Shaping a minibinder against a Streptomyces amine oxidase

The binder covers a surface of Streptomyces amine oxidase made of two exposed strand edges, their neighboring loops and a helix near the end of the chain. All structures and binding effects described here are computed, not measured.

Target sequence: MGTTGLVTEVTWVDVREELPQDGLPVAAAITGRYPADGAESGTASGEEFWLVRPMYFTTRHFGEDGSEHRDCFVDSDGIIRRPYDPADDDTVTHWAYLPTLPGRTTHLALGEEVQPALRNAWNARPAT

Starting binder sequence: SLIKEVRKILKKIAKEVSKEIAKEFGVSEVEAFIRMYLEEDKDGNEYLILEIPFLFPKGGDIYILKLKKVIPLNN

Predicted starting complex, target first:
């Protein structure tokens, strides 16, 4: 034992092999390329990037402009990314269950268990 | 558009509910996602499905709390 760090095993799943369960927040691996110096947008040859962030996977979703999307990842800012889409500058290539610290767990509460919080927020809204 | 207007309302709800969750669980950050879609049942009735999953860590655990509202579109 030569380290003081905590270790959590993460299994990355290729989106081409398997997509997450509908309605599941996951760790999404996003990759793409920056445009090269002097290159026009969309002509990828620059430095490759890699990013991991939480995203919500959904089989159906209306974007902010009313566009309909299927089998996509949505972040908390509402950015929509598709699995392995060669037309996109960046794309989700892999996903993983969100890691916990070792020995910890994930809690999922659906529907009525969060209704009191929603009810409080509704009661605090201005009348429309 | 209707979708844009509903999404604006959902963002407001998500922000307010995130504050309540943060207070109740004693955490500083709650991430919220917004999902909207139409669904049709076997009888042809249409529903607007609104979902707001909330995500936050606490004590090394992960919490996923999901609010769902089903709005019938038939009058």
């Amino acid at each position: 034992m030569g380290t003081t760090g905590l270790v959590t095993e993460v299994t990355w799943v290729d989106v081409r092999e398997e997509l997450p369960q509908d309605g599941l927040p996951v760790a999404a691996a996003i990759t793409g390329r920056y445009p090269a110096d002097g290159a026009e947008s969309g002509t990828a040859s620059g430095e490759e990037f890699w990013l991991v962030r939480p995203m919500y996977f959904t089989t159906r979703h209306f974007g902010e402009d009313g566009s309909e999307h299927r089998d996509c990842f949505v972040d908390s800012d509402g950015i929509i990314r598709r699995p392995y889409d060669p037309a996109d500058d960046d794309t989700v290539t892999h996903w993983a269950y969100l890691p916990t610290l070792p020995g910890r767990t994930t809690h999922l509460a659906l529907g009525e268990e969060v209704q009191p919080a929603l009810r409080n927020a509704w009661n605090a809204r201005p009348a429309t | 558009s209707l979708i844009k207007e509903v999404r604006k309302i959902l963002k407001k709800i998500a922000k307010e509910v995130s504050k309540e969750i943060a207070k109740e669980f004693g955490v500083s950050e709650v991430e919220a996602f917004i999902r909207m879609y139409l669904e049709e049942d076997k009888d042809g009735n249409e529903y607007l499905i609104l979902e707001i999953p909330f995500l936050f860590p606490k004590g090394g655990d992960i919490y996923i709390l999901k609010l769902k509202k089903v709005i019938p579109l038939n009058n």

The 75-residue binder has a helix and three strands. Its first strand meets the target around Phe62, and its third pairs with the target from Thr105 to Ala109. Each candidate makes two substitutions in the working design, the best so far, so neither can take sole credit or blame.

The first candidate changes Pro53 to Val and Gly60 to Trp, and loses to the working design on predicted affinity. Val53, in the second strand, adds contact with target Pro25. In the following loop, Trp60 lies against target Leu101 and Arg104 but gives up glycine's backbone hydrogen bond with Leu101. This loop may need glycine's flexibility.

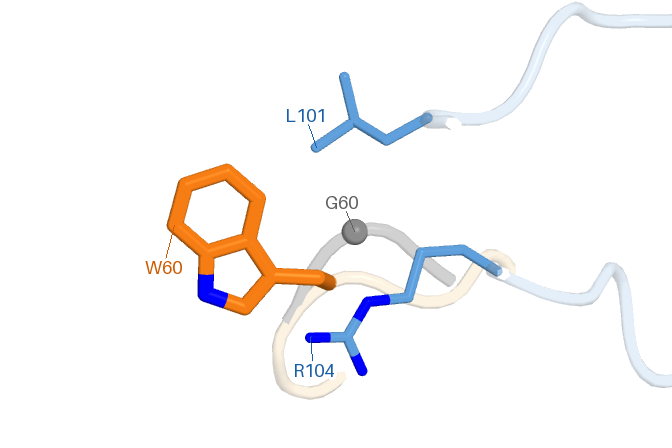
Gly60 to Trp beside target Leu101 and Arg104, with the old residue gray, the new orange and the target blue. Throughout, dashed lines are the polar contacts of just the one model drawn; only those that persist from model to model count as bonds in the text.

Changing Gly59 to Ala and Ile62 to Asn yields a binder predicted to grip less firmly. Ala59 keeps the loop's backbone bond to target Arg104. In the third strand, Asn62 bonds to the backbone of target Pro99 but leaves Leu98 and Thr100, probably a poor trade for nonpolar packing.

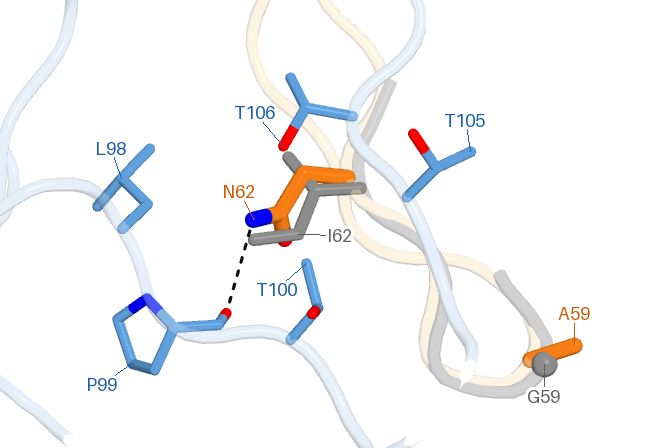
Ile62 to Asn and Gly59 to Ala, with target Leu98, Pro99, Thr100, Thr105 and Thr106.

Next come Ile3 to Val and Ile62 to Val, and predicted binding is diminished. Val3, in the helix, still touches target Phe62 but no longer Gly66. Val62 keeps all of isoleucine's partners, so the contacts reveal no cost there.

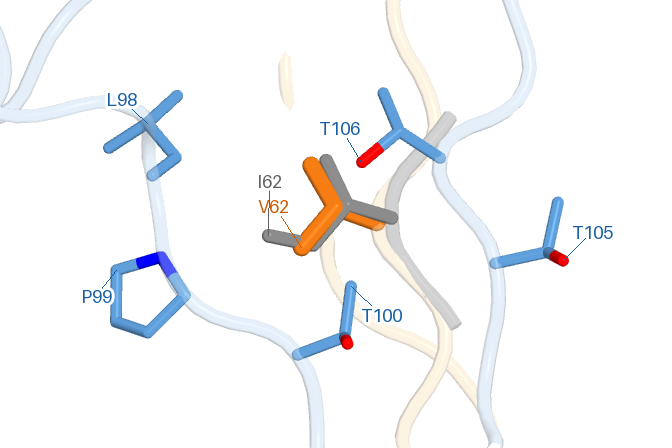
Ile62 to Val near target Leu98, Thr100 and Thr106.

The binder bearing Arg7 to Tyr and Glu24 to Ala is predicted to outperform the working design, and replaces it. Both sites are in the helix. Arg7 only rested against target Glu64, whereas Tyr7 also covers Gly63 and hydrogen-bonds to His61 and the backbone of Phe62. A ring tipped with a hydroxyl seems well suited to this stretch. Position 24 makes no steady contact before or after.

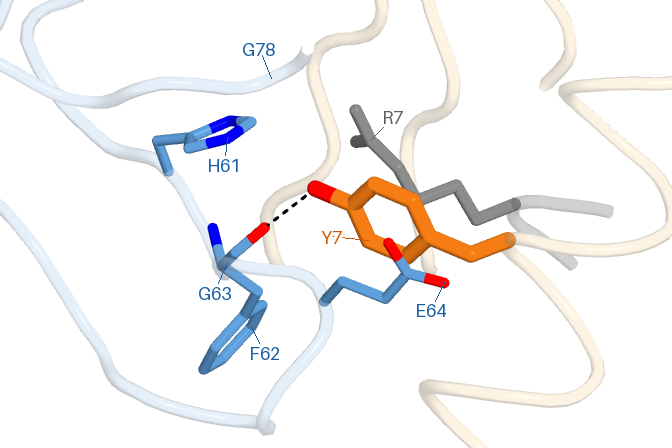
Arg7 to Tyr beside target His61, Phe62, Gly63 and Glu64.

With Phe33 to Asn and Ile62 to Thr, the candidate loses heavily on predicted affinity. The loop residue Phe33 spread across target Pro54, Met55, Tyr56, Asp75 and Ser76. Asn33 retains only Tyr56 and Asp75, though it bonds to the Val74 backbone, and Thr62 loses target Thr100. Both substitutions shed nonpolar surface, a likely cause.

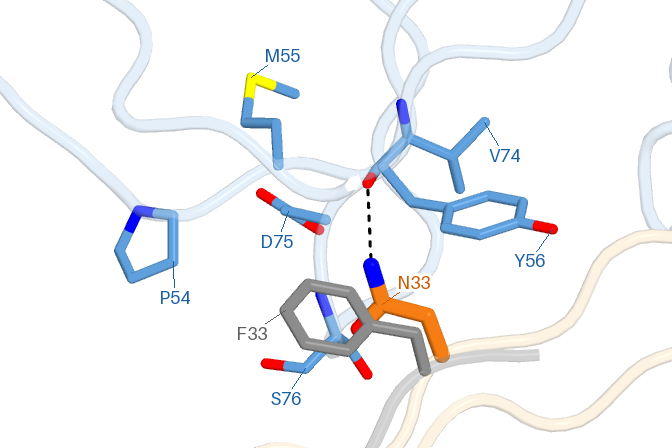
Phe33 to Asn among target Pro54, Met55, Tyr56, Val74, Asp75 and Ser76.

Met36 to Ile with Pro53 to Arg gives a looser predicted grip. In the first strand, Ile36 stays on target Phe62 but loses a backbone bond to His61. Arg53 gains hydrogen bonds to target Gly23 and Tyr56, which may not repay the cost of pulling a charged group away from water.

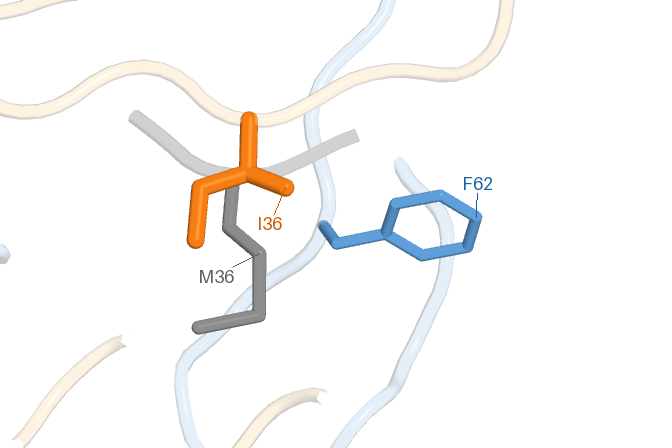
Met36 to Ile beside target Phe62.

Here Glu51 to Gln and Leu55 to Trp are examined, and predicted binding falls sharply. In the second strand, Glu51 bonded to target Tyr56, and Leu55 sat against Pro54 and Leu98. Tryptophan may be too bulky there, but the candidate cannot be placed reliably on the target, so its contacts are unknown.

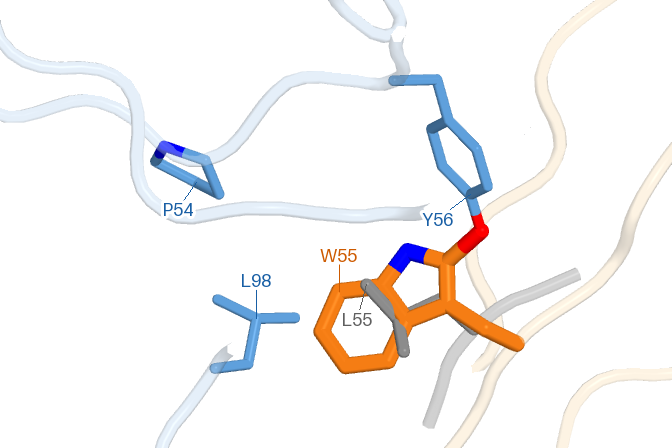
Leu55 to Trp with target Pro54, Tyr56 and Leu98.

The binder bearing Lys4 to Leu and Gly59 to Met falls far below the working design in predicted binding. In the helix, Leu4 loses lysine's contact with target Glu64. Met59 meets target Pro126 instead of bonding to Arg104. The whole binder shifts and Tyr7 loses its bond to target His61, so the damage may be more than local.

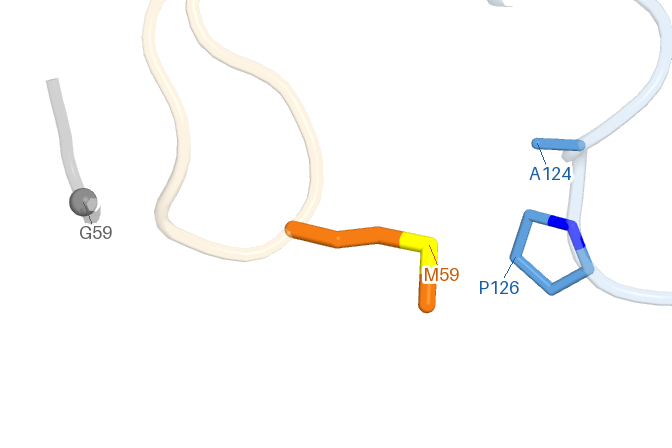
Gly59 to Met near target Ala124 and Pro126, with the old binder laid onto the new pose.

The Val17 to Ile and Leu55 to Phe variant loses on predicted affinity. In the helix, Val17 only grazed target Leu118, and Ile17 has no steady partner. Phe55 touches target Pro54 and Leu98, just as leucine did. The contacts leave the loss largely unexplained.

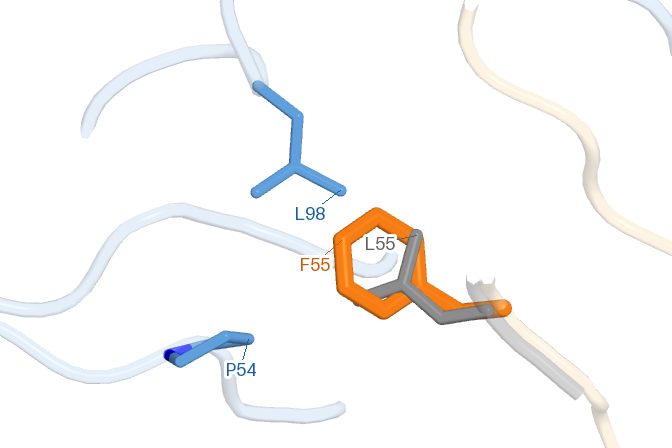
Leu55 to Phe beside target Pro54 and Leu98.

Leu38 to Thr with Lys66 to Val yields a binder predicted to grip more firmly, and it becomes the working design. Thr38, in the first strand, stays on target Phe62 but drops a backbone bond to Arg60. Val66, in the third, keeps target Ala109 and Leu110 and adds a backbone bond with Gly111. Valine's preference for strands may help extend the pairing. Binder Lys23 and Phe25 also gain contacts with the target helix, at Trp122 and Ala121.

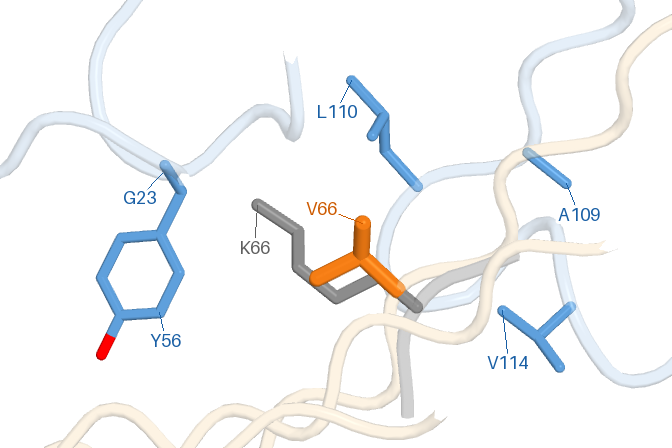
Lys66 to Val with target Gly23, Tyr56, Ala109, Leu110 and Val114.

Next are Phe25 to Tyr and Ile62 to Asn, which diminish predicted binding. Tyr25, in the helix, rests on target Ala121 as before, and its hydroxyl finds no target partner. Asn62 again trades target Thr100 for a bond to Pro99.

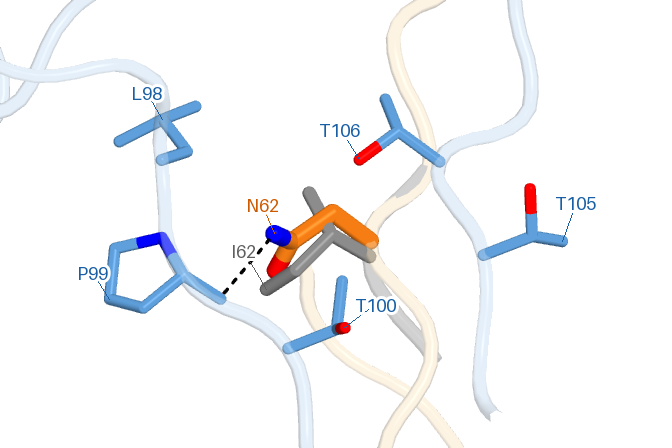
Ile62 to Asn near target Pro99, Thr100 and Thr106.

The binder bearing Tyr7 to Thr and Ile21 to Val is predicted to underperform the working design. Val21, in the helix, still touches target Leu118. Thr7 keeps only target Glu64, losing the bonds to His61 and Phe62, which supports the idea that tyrosine's reach matters.

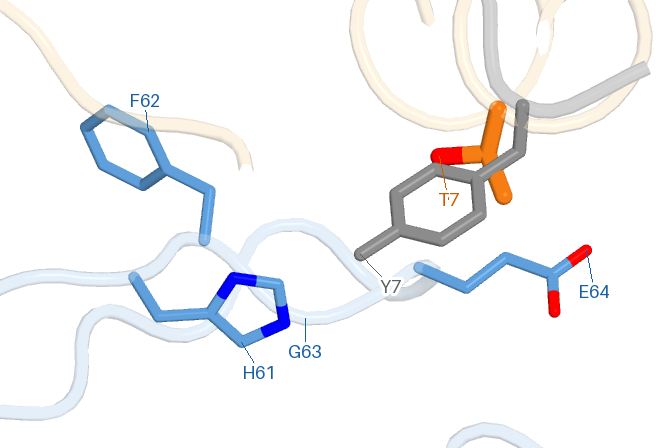
Tyr7 to Thr beside target His61, Phe62, Gly63 and Glu64.

The Glu31 to Thr and Ile62 to Tyr variant loses on predicted affinity. In the loop after the helix, Thr31 gives up glutamate's hydrogen bond to target Ser76, probably because it is too short. Tyr62 reaches target Leu98 and Pro99 but leaves Thr100.

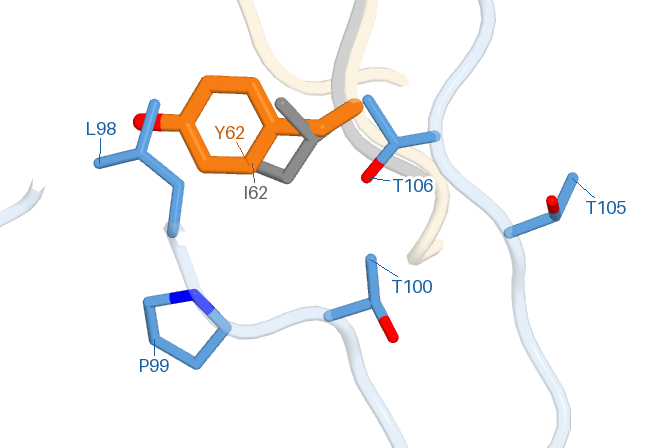
Ile62 to Tyr near target Leu98, Pro99, Thr100 and Thr106.

Glu20 to Asn with Ile62 to Asn gives a less firm predicted grip. The helix loses Glu20's faint contact with target Leu118 and Trp122, and Asn62 makes its familiar exchange of Thr100 for Pro99. Its losses alongside different partners make Asn62 the likelier cause.

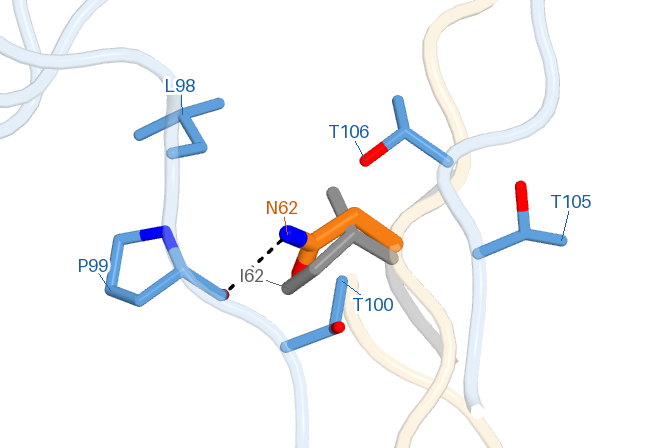
Ile62 to Asn with target Leu98, Pro99, Thr100 and Thr106.

Here Lys11 to Asn and Ile62 to Phe are examined, and predicted binding is reduced. Neutral Asn11 cannot keep the helix's salt bridge to target Glu64. Phe62 in the binder touches target Leu98 but leaves Thr100 and Thr106, suggesting that shape matters as well as nonpolar character.

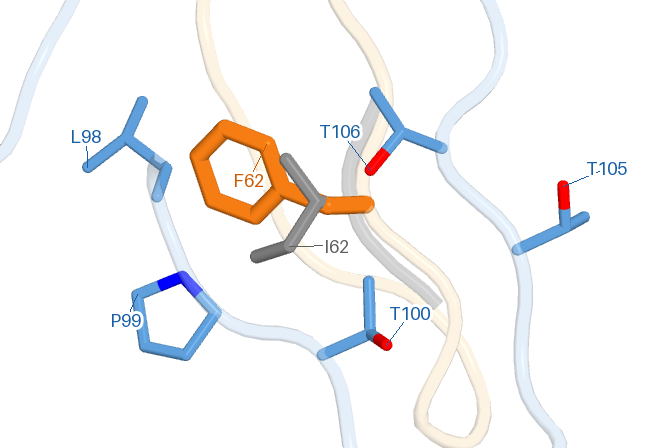
Ile62 to Phe near target Leu98, Thr100 and Thr106.

The binder bearing Ile62 to Gln and Tyr63 to Phe is predicted to do far worse than the working design. Gln62 keeps isoleucine's contacts and adds a hydrogen bond to target Thr106, while neighboring Phe63 still lies against target His107. Burying a polar amide may be costly, but the contacts do not explain so large a drop.

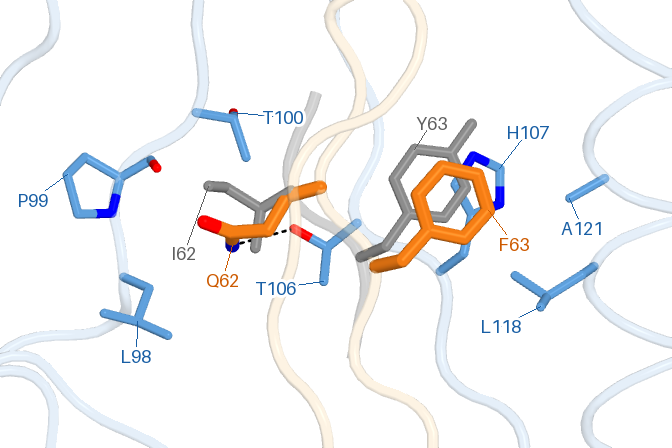
Ile62 to Gln and Tyr63 to Phe, with target Leu98, Pro99, Thr100, Thr106, His107, Leu118 and Ala121.

The Ala24 to Val and Phe33 to Met variant loses on predicted affinity. Ala24 by now touches target Trp122, and valine adds Leu118 and Ala121. Met33, however, loses target Pro25 and Asp75. As with asparagine, the replacement seems unable to cover the patch as a flat ring does.

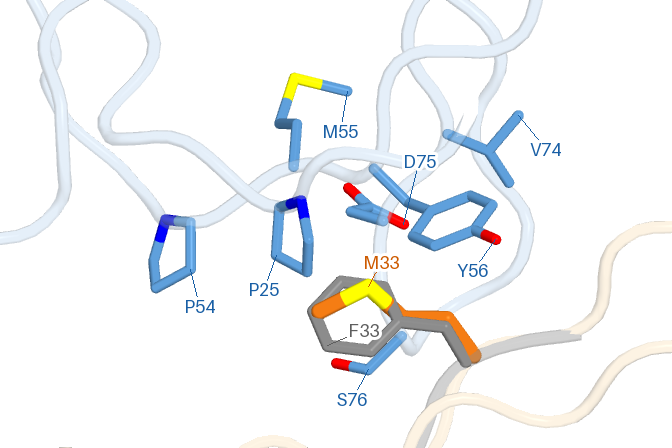
Phe33 to Met among target Pro25, Pro54, Tyr56, Asp75 and Ser76.

Ala24 to Glu with Arg35 to Thr yields a binder predicted to grip far less firmly. Glu24 loses target Trp122, and its neighbors' contacts with the target helix go too. In the first strand, Thr35 touches target Tyr56 and His61 but gives up arginine's salt bridge to Asp22 and hydrogen bond to Thr58. Either loss could contribute.

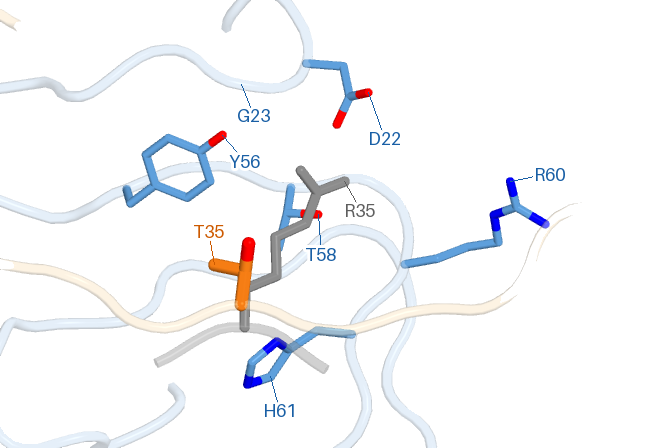
Arg35 to Thr with target Asp22, Gly23, Tyr56, Thr58, Arg60 and His61.

The best design overall carries Arg7 to Tyr, Glu24 to Ala, Leu38 to Thr and Lys66 to Val. It is predicted to bind far better than the start, with a confidently modelled interface.

Final binder sequence: SLIKEVYKILKKIAKEVSKEIAKAFGVSEVEAFIRMYTEEDKDGNEYLILEIPFLFPKGGDIYILVLKKVIPLNN

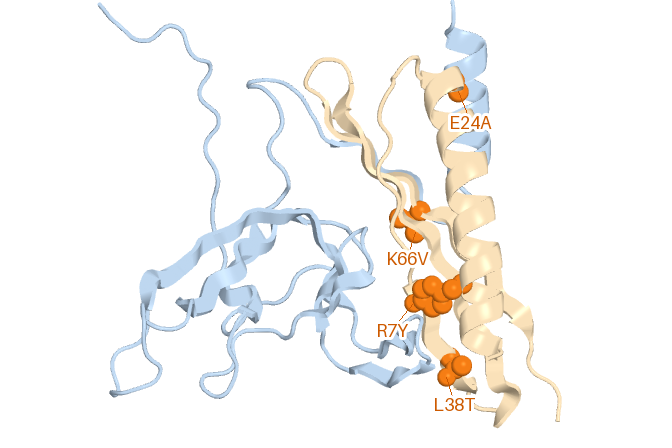
The final complex, with the target pale blue, the binder pale orange and side chains that differ from the start as orange spheres.

The predictions favor a binder that pairs with both target strand edges, through Met36 on one and Ile62, Ile64 and Val66 on the other. At binder position 62 they favor isoleucine's branched, nonpolar shape, since every candidate with a smaller, polar or aromatic replacement fares worse. They also favor tyrosine at 7 to reach target His61 and Phe62, phenylalanine at 33 to cover the patch around Tyr56, and a small, uncharged residue at 24 against Trp122. Long charged side chains appear useful where they have partners: binder Arg35 with target Asp22, Lys11 with Glu64, and Glu31 with Ser76.

The same predictions argue against replacing binder Gly59 or Gly60, putting an aromatic ring at 55, or trading nonpolar packing for an extra hydrogen bond. Because substitutions come in pairs, each of these preferences remains an inference.